# Mutating a minibinder against a Flavobacteriales glycosyltransferase

Target sequence: MYFISHRGNINGPLPEKENNPDNIKDVLKTYDVEIDVWFSNSEWYLGHDEPQYKIDFDFLLHPKLWLHAKDLVTLTELLKYSKHLHIFSHISDPVILTSRGIPWVYPGYPINNYTICVMPERTNNYNEDQLKNCLGICSDYIKDYYSKFR

Starting binder: MDEFLEIVREKMKDKDPKKTEDSVEATYKNKNGEASLSVVIAGGFVYILLKFQGFIALFSQANLKKGNAKDQVEFKVSYNLQVFDALKKLLLQ

Co-folded model of the target and the binder:
Amino acid sequence: MYFISHRGNINGPLPEKENNPDNIKDVLKTYDVEIDVWFSNSEWYLGHDEPQYKIDFDFLLHPKLWLHAKDLVTLTELLKYSKHLHIFSHISDPVILTSRGIPWVYPGYPINNYTICVMPERTNNYNEDQLKNCLGICSDYIKDYYSKFR
Amino acid sequence: MDEFLEIVREKMKDKDPKKTEDSVEATYKNKNGEASLSVVIAGGFVYILLKFQGFIALFSQANLKKGNAKDQVEFKVSYNLQVFDALKKLLLQ
Repeated sequence: MYFISHRGNINGPLPEKENNPDNIKDVLKTYDVEIDVWFSNSEWYLGHDEPQYKIDFDFLLHPKLWLHAKDLVTLTELLKYSKHLHIFSHISDPVILTSRGIPWVYPGYPINNYTICVMPERTNNYNEDQLKNCLGICSDYIKDYYSKFR
Repeated sequence: MDEFLEIVREKMKDKDPKKTEDSVEATYKNKNGEASLSVVIAGGFVYILLKFQGFIALFSQANLKKGNAKDQVEFKVSYNLQVFDALKKLLLQ
């Protein structure tokens, strides 16, 4: 089962640490991590609403990273390396597929043993049996889910 | 149903797509690789799958029973075409 930290959060949202490369490196010791990626001015960055933290491309090669491309330029640049990266993009869909065909399901929509359940803490639609049956969970509170379902 | 299929066919006509009663698919392939945009109408939904080099680039869907379905289909097909064109440019490099 995948346990995916949302932006490097483990025990609730910490906006000042979200997408921070040093924090992500620490979190990767235990969890998979979803990060927000930008390609801007021929440089790579992490950040939710805009480029915040400059990184080297090699940072993105970690096998436990789930790479959220934040715009068209970033998506097309990352796709050049699809063989080595795990990539997805999202606009408004309740369910998307990652570059590896994994369903990434936003809160409140139907889940099953093939899907990543995204931030289940934002809804009351799921019971424990549904959550433990998923392929994985992505959460700001991933420490709790890891302790419960590992 | 027929109105949503007509929207998709019109949006994709310049790509010389393969068409069925329920689907439209455009493919671009050269020596550097392949990109495809597939649109399927099934079960009250439009499903849009964009692939590049055998990997999924983008997946979108629209519920045709929603009041904003026409706007959603038009927006999502147009955005996926924009990505498809960008992917074609990568194959031309």

The target is a glycosyltransferase from a Flavobacteriales bacterium. Its site comprises a helical stretch from Leu72 to Lys83, a loop bearing Ile91 and Asp93, and a strand containing Ile96 and Leu97. The 93-residue binder meets it mainly with its fourth strand and second helix, and all mutations are in the binder. Every structure and outcome here is computed, and none is confirmed by experiment.

## Phe59 to Val, Ser60 to Arg, Tyr79 to Glu, Gln93 to Glu

The computed result is much weaker binding than the starting design's, with no reliable pose. Phe59 ordinarily rests on target Ile96 and Leu97, and Tyr79 on target Ile91. Shrinking one and charging the other probably sacrifices hydrophobic contact.

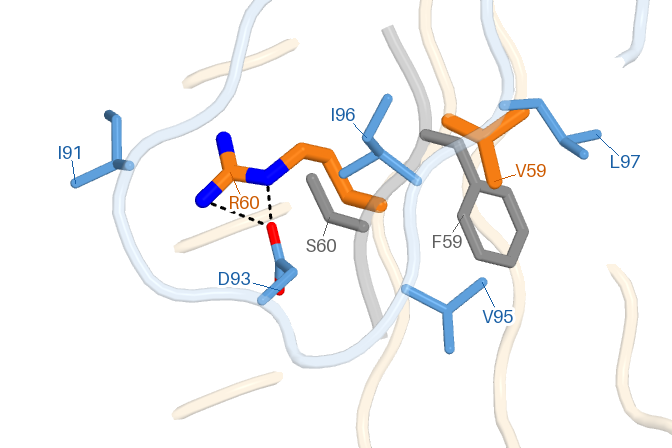
Phe59 to Val and Ser60 to Arg near target Asp93, Ile96 and Leu97, with old side chains gray, new ones orange and target residues blue. Each close-up shows one of several predicted models, with close polar atoms joined by dashes; only those that persist from model to model count as bonds in the text.

## Phe55 to Gln, Leu58 to Gln, Phe59 to Leu, Ala86 to His

As modeled, this set appears to impair binding severely. No convincing complex forms. Gone are the rings of Phe59 and of Phe55, which lies against target Ser82, Lys83 and Ser99, and their flat surfaces may be hard to replace.

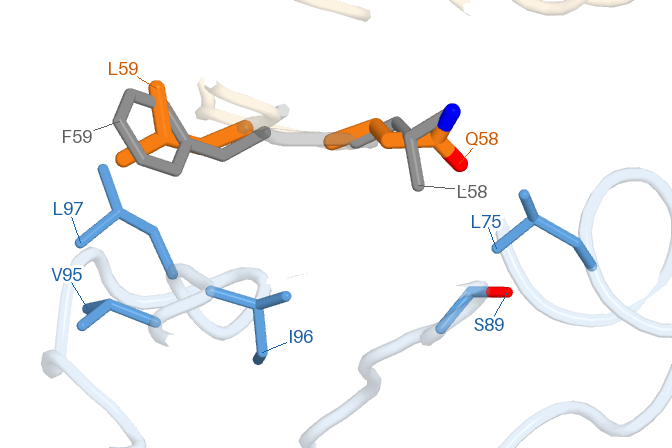
Phe59 to Leu and Leu58 to Gln, overlaid on the earlier pose, near target Ser89, Ile96 and Leu97.

## Phe55 to Gln, Phe59 to Leu, Ala86 to Phe

The binder bearing these mutations is predicted to stick far worse than the running best. Its placement is uncertain even with Leu58 intact. The repeated ring losses are suspects, as is crowding at position 86, beside target Thr76.

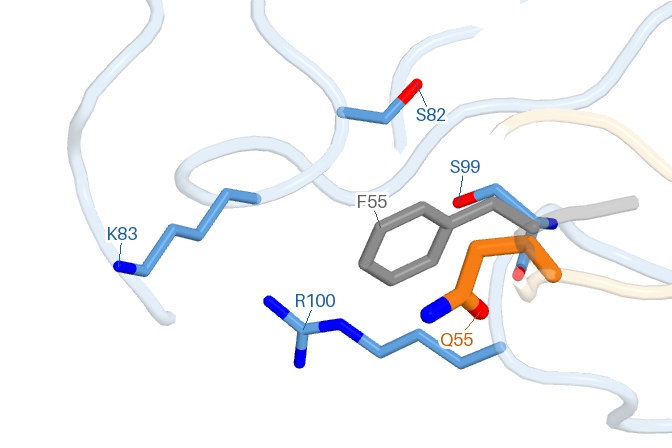
Phe55 to Gln, overlaid on the earlier pose, near target Ser82, Lys83 and Ser99.

## Thr20 to Gly, Val39 to Ile

This form is predicted to grip the target more tightly and becomes the running best. Neither position, in a loop and the second strand respectively, touches the target steadily before or after. Binder Ala86 now settles against target Thr76, so the effect may be indirect.

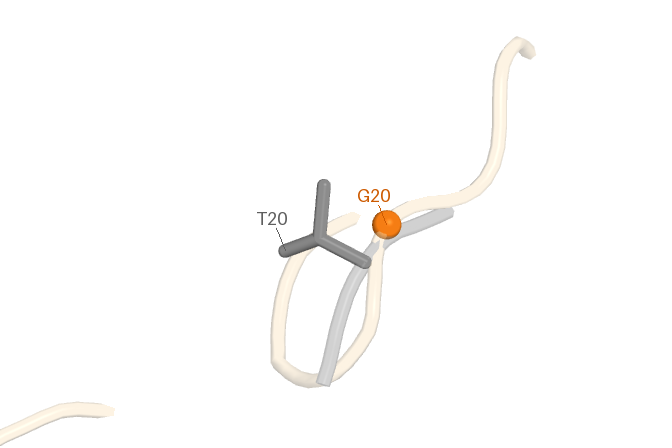
Thr20 to Gly, with no target residue close enough to draw.

## Leu58 to Tyr, Phe59 to Gln, Phe75 to Trp, Lys76 to Arg

Following these mutations, predicted binding is greatly reduced, and the pose is unresolved. Phe75 had lain on target Ile91, and Lys76 had formed a salt bridge with target Asp93. Arginine keeps the charge, but added bulk and a polar residue 59 may spoil the fit.

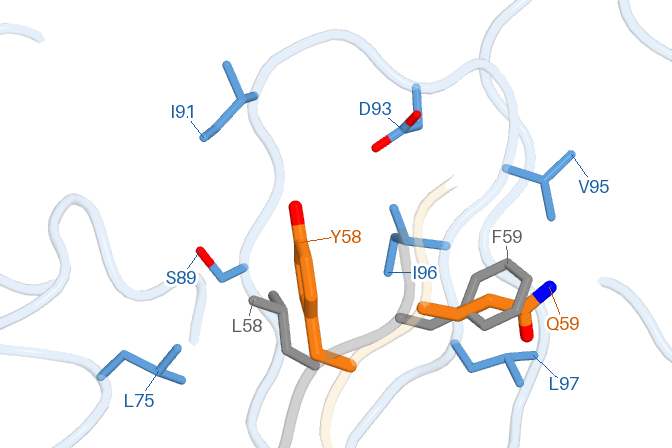
Phe59 to Gln and Leu58 to Tyr near target Ser89, Ile96 and Leu97.

## Leu58 to Asn, Ser60 to Ile, Gln82 to Leu

Much weaker binding is computed for this trio, with no dependable pose. The original residues only graze the target: Leu58 at Leu75 and Ser89, Ser60 at Asp93, and Gln82 at Leu72. Such light contacts do not explain the loss.

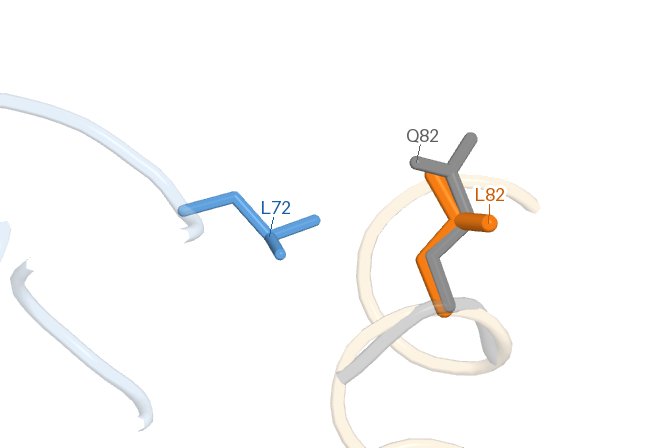
Gln82 to Leu, overlaid on the earlier pose, beside target Leu72.

## Lys15 to Tyr, Thr27 to Val, Leu50 to Val, Leu90 to Tyr

In the model, this combination appears to enhance binding, and all four mutations carry forward. Only position 90, on the second helix, touches the target steadily. Tyrosine lies against target Lys80 as leucine did, and its ring plausibly suits lysine's hydrocarbon stem, though the credit cannot be divided. Binder Lys76 also gains contact with target Ile91, while Phe59 loses target Ile96.

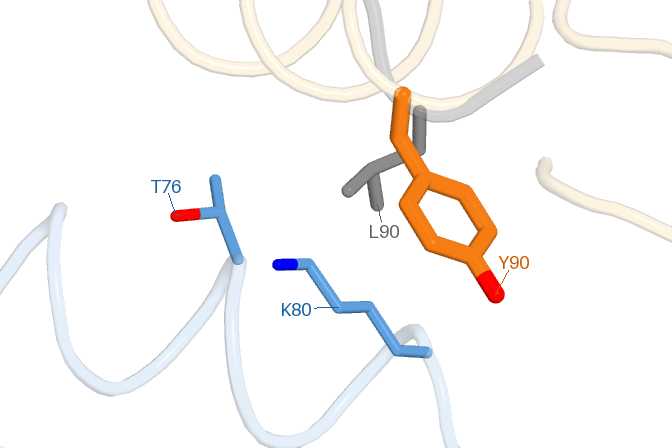
Leu90 to Tyr beside target Thr76 and Lys80.

## Asp2 to Glu, Phe52 to Tyr, Phe75 to Lys

The binder bearing these changes is expected to stick better and becomes the running best. Tyr52 keeps a ring on target Leu79, Lys75 gives up phenylalanine's contact with target Ile91, and position 2 stays off the interface. The gain may come from a shift in seating: Ile56 reaches target Thr98, Phe59 regains target Ile96, and Tyr90 hydrogen bonds to the backbone of target Thr76.

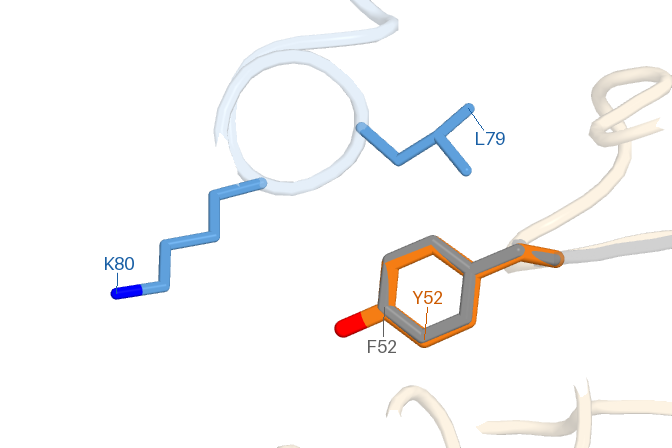
Phe52 to Tyr beside target Leu79 and Lys80.

## Tyr52 to Phe, Phe59 to Leu, Lys76 to Arg, Tyr79 to Leu

This form grips far less tightly in the prediction and finds no clear pose. The substitutions look conservative, but two remove aromatic rings. Leucine also cannot reproduce the hydrogen bond from binder Tyr79 to the backbone of target Leu72.

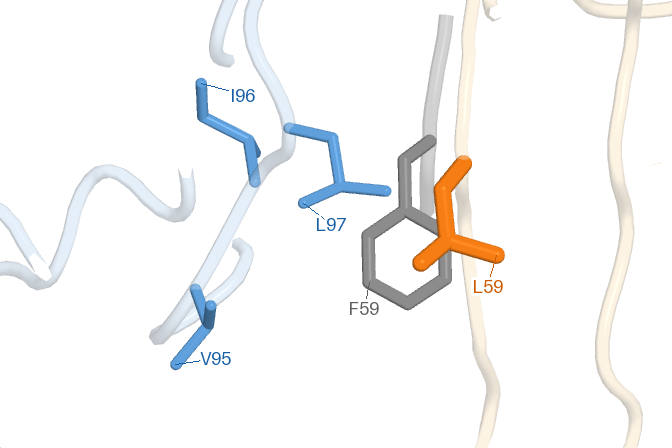
Phe59 to Leu near target Val95, Ile96 and Leu97.

## Ser60 to Tyr, Lys76 to Tyr, Gln82 to Ser, Tyr90 to Arg

After these mutations, modeled binding drops sharply, leaving no trustworthy complex. Tyr76 cannot form a salt bridge with target Asp93, Ser82 has less reach toward target Leu72, and Arg90 would put positive charge near target Lys80. Any of these could contribute.

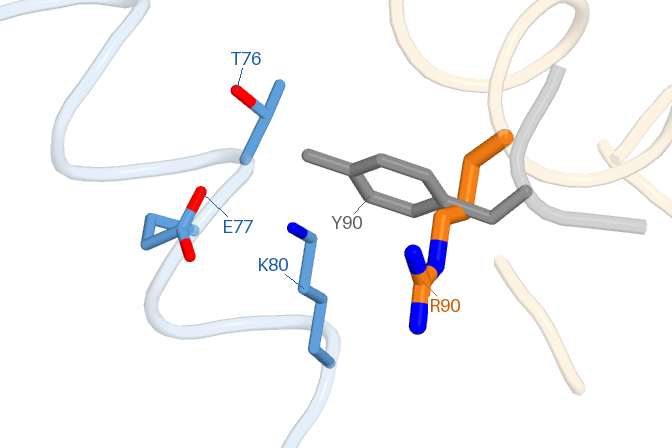
Tyr90 to Arg near target Thr76, Glu77 and Lys80.

## Tyr52 to Phe, Phe59 to Asn, Gln61 to Phe, Tyr79 to Ser

The calculation gives much weaker binding. Asn59 still touches target Ile96 and Leu97 and adds hydrogen bonds to the target backbone. Phe61 keeps its backbone bond to target Asp93 but loses glutamine's bond to target Val95. Ser79 abandons target Leu72 and only brushes Ile91, while Phe52 stays on target Leu79. New polar bonds apparently fail to repay the lost contacts.

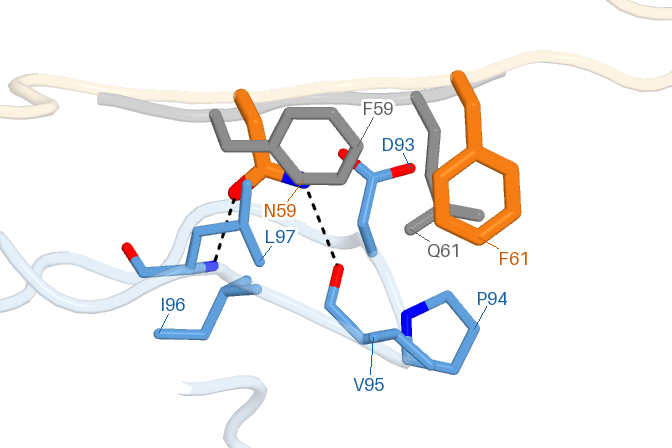
Phe59 to Asn and Gln61 to Phe along target Asp93 to Leu97.

## Phe55 to Tyr, Phe59 to Ile, Gln61 to Arg

The modeled effect is badly impaired binding, without a credible pose. Ile59 remains hydrophobic but is smaller and branched, and Arg61 may not fit where glutamine meets target Pro94 and Val95. The hydroxyl added at position 55 cannot be judged separately.

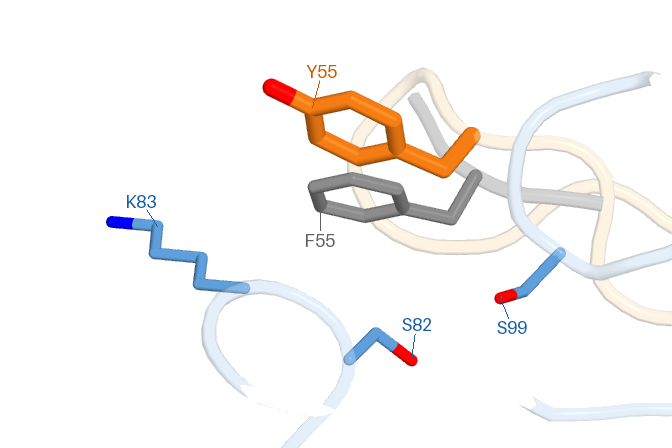
Phe55 to Tyr, overlaid on the earlier pose, near target Ser82, Lys83 and Ser99.

## Phe55 to Trp, Tyr90 to Val

With this pair, the binder is predicted to stick far worse than the running best. Trp55 keeps target Ser82 and Lys83 and extends to Arg100. Val90 still touches target Lys80 but loses both packing and hydrogen bonding at Thr76, and binder Gln82 leaves target Leu72. A loosened helix may outweigh the larger ring's reach.

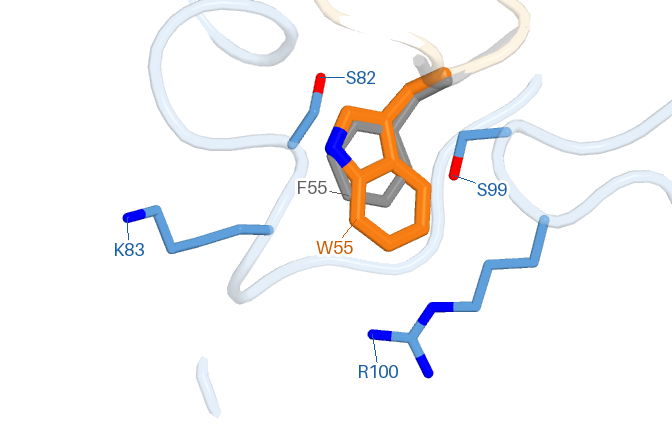
Phe55 to Trp near target Ser82, Lys83 and Arg100.

## Tyr52 to Phe, Ser60 to Gln, Tyr90 to Lys

This form's computed grip is much looser. Phe52 stays on target Leu79, Gln60 hydrogen bonds to target Asp93, and Lys90 forms a salt bridge with target Glu77. However, the bond to the target's Thr76 backbone disappears, as do the fourth strand's contacts with target Ser89, Pro94 and Thr98. Exposed polar pairs compete with water and may offer little compensation.

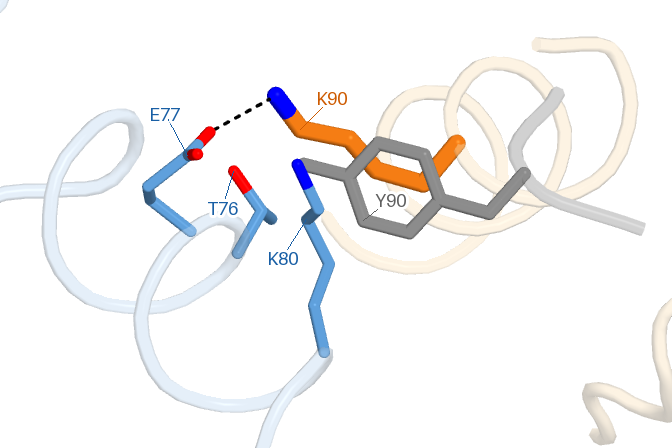
Tyr90 to Lys near target Thr76, Glu77 and Lys80.

## Leu58 to Glu, Tyr79 to Phe

Following this pair, predicted binding is reduced. Glu58 trades packing on target Ser89 for a hydrogen bond. Phe79 still covers target Leu72 and Ile91 but lacks the hydroxyl that bonded to the Leu72 backbone, and contacts with target Leu72, Ile91 and Thr98 are lost elsewhere in the binder. Retaining the ring may limit the damage.

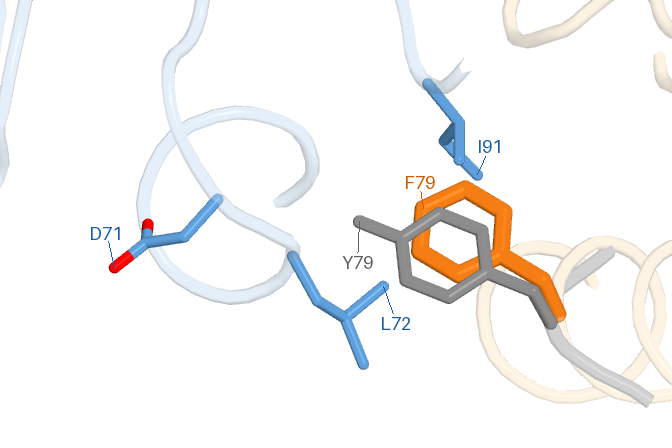
Tyr79 to Phe near target Asp71, Leu72 and Ile91.

## Phe59 to Leu, Ser60 to Arg, Lys76 to Arg, Ala86 to Met

Computed binding is far weaker here, and no pose is assured. Two arginines might crowd the target's Asp93 loop, and methionine may be too long where alanine meets target Thr76. The ring at position 59 is also missing again.

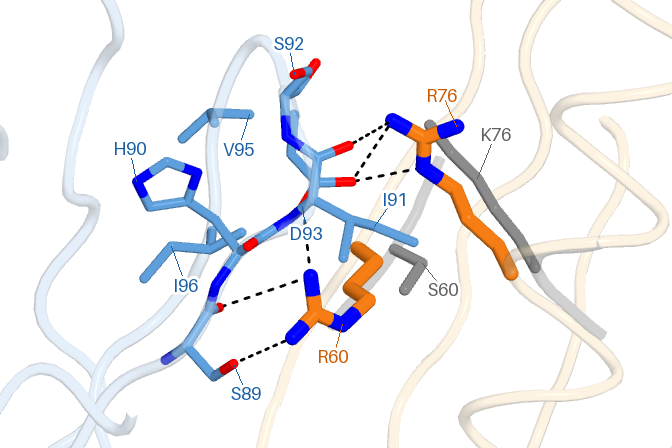
Ser60 to Arg and Lys76 to Arg near target Ile91 and Asp93.

## Phe55 to Arg, Val83 to Ala, Ala86 to Lys, Tyr90 to Glu

These changes appear to impair modeled binding heavily, leaving the binder's position undetermined. Ala83 would offer less surface to target Leu72 and Leu75 than valine does. The others put charges where uncharged side chains packed, including Arg55 beside target Lys83.

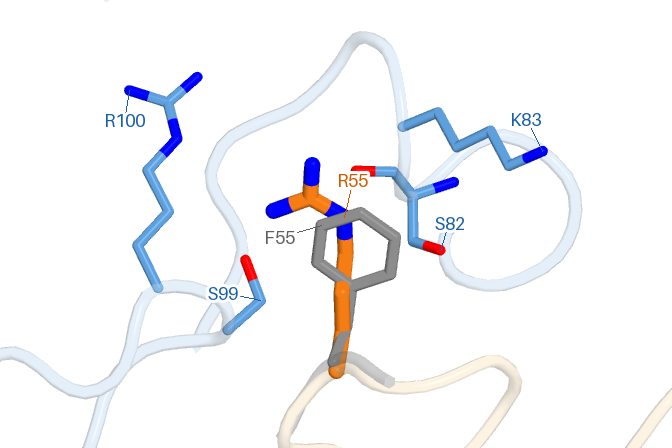
Phe55 to Arg near target Ser82, Lys83 and Arg100.

## What the target wants

The best design is the variant that adds Asp2 to Glu, Phe52 to Tyr and Phe75 to Lys, retaining the earlier mutations at positions 15, 20, 27, 39, 50 and 90. Its interface is confidently modeled, and its predicted binding far exceeds the starting design's.

Final binder: MEEFLEIVREKMKDYDPKKGEDSVEAVYKNKNGEASLSIVIAGGFVYILVKYQGFIALFSQANLKKGNAKDQVEKKVSYNLQVFDALKKYLLQ

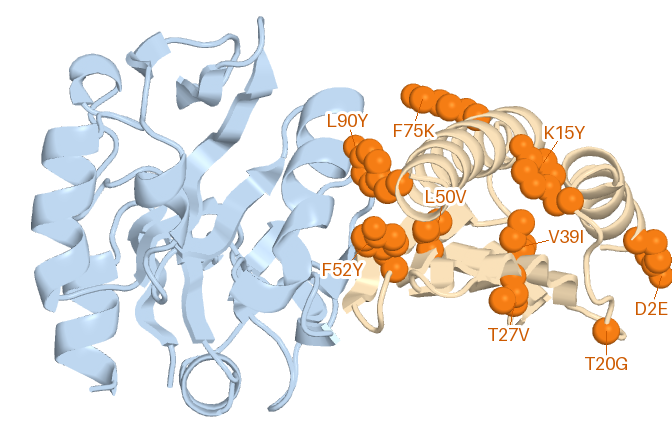
The whole final complex, with the target pale blue, the binder pale orange and side chains that differ from the start as orange spheres.

Because mutations always come in groups, individual preferences are inferred. On the binder's sheet, the predictions favor Phe59 against target Ile96 and Leu97, Phe55 against target Ser82 and Lys83, and an aromatic residue 52 on target Leu79. Ile56 and Gln61 secure the strand through backbone hydrogen bonds to target Ser99 and Asp93.

On the binder's helix, they favor Tyr79 and Tyr90, each combining packing with a hydrogen bond to the target backbone. Lys76 pairs with target Asp93, Val83 covers target Leu72 and Leu75, and a small Ala86 fits against target Thr76.

The predictions argue against replacing Phe55 or Phe59, enlarging Ser60 or Ala86, and trading packed side chains for polar or charged ones merely to add a bond. Every predicted improvement leaves the fourth strand untouched and includes changes away from the interface.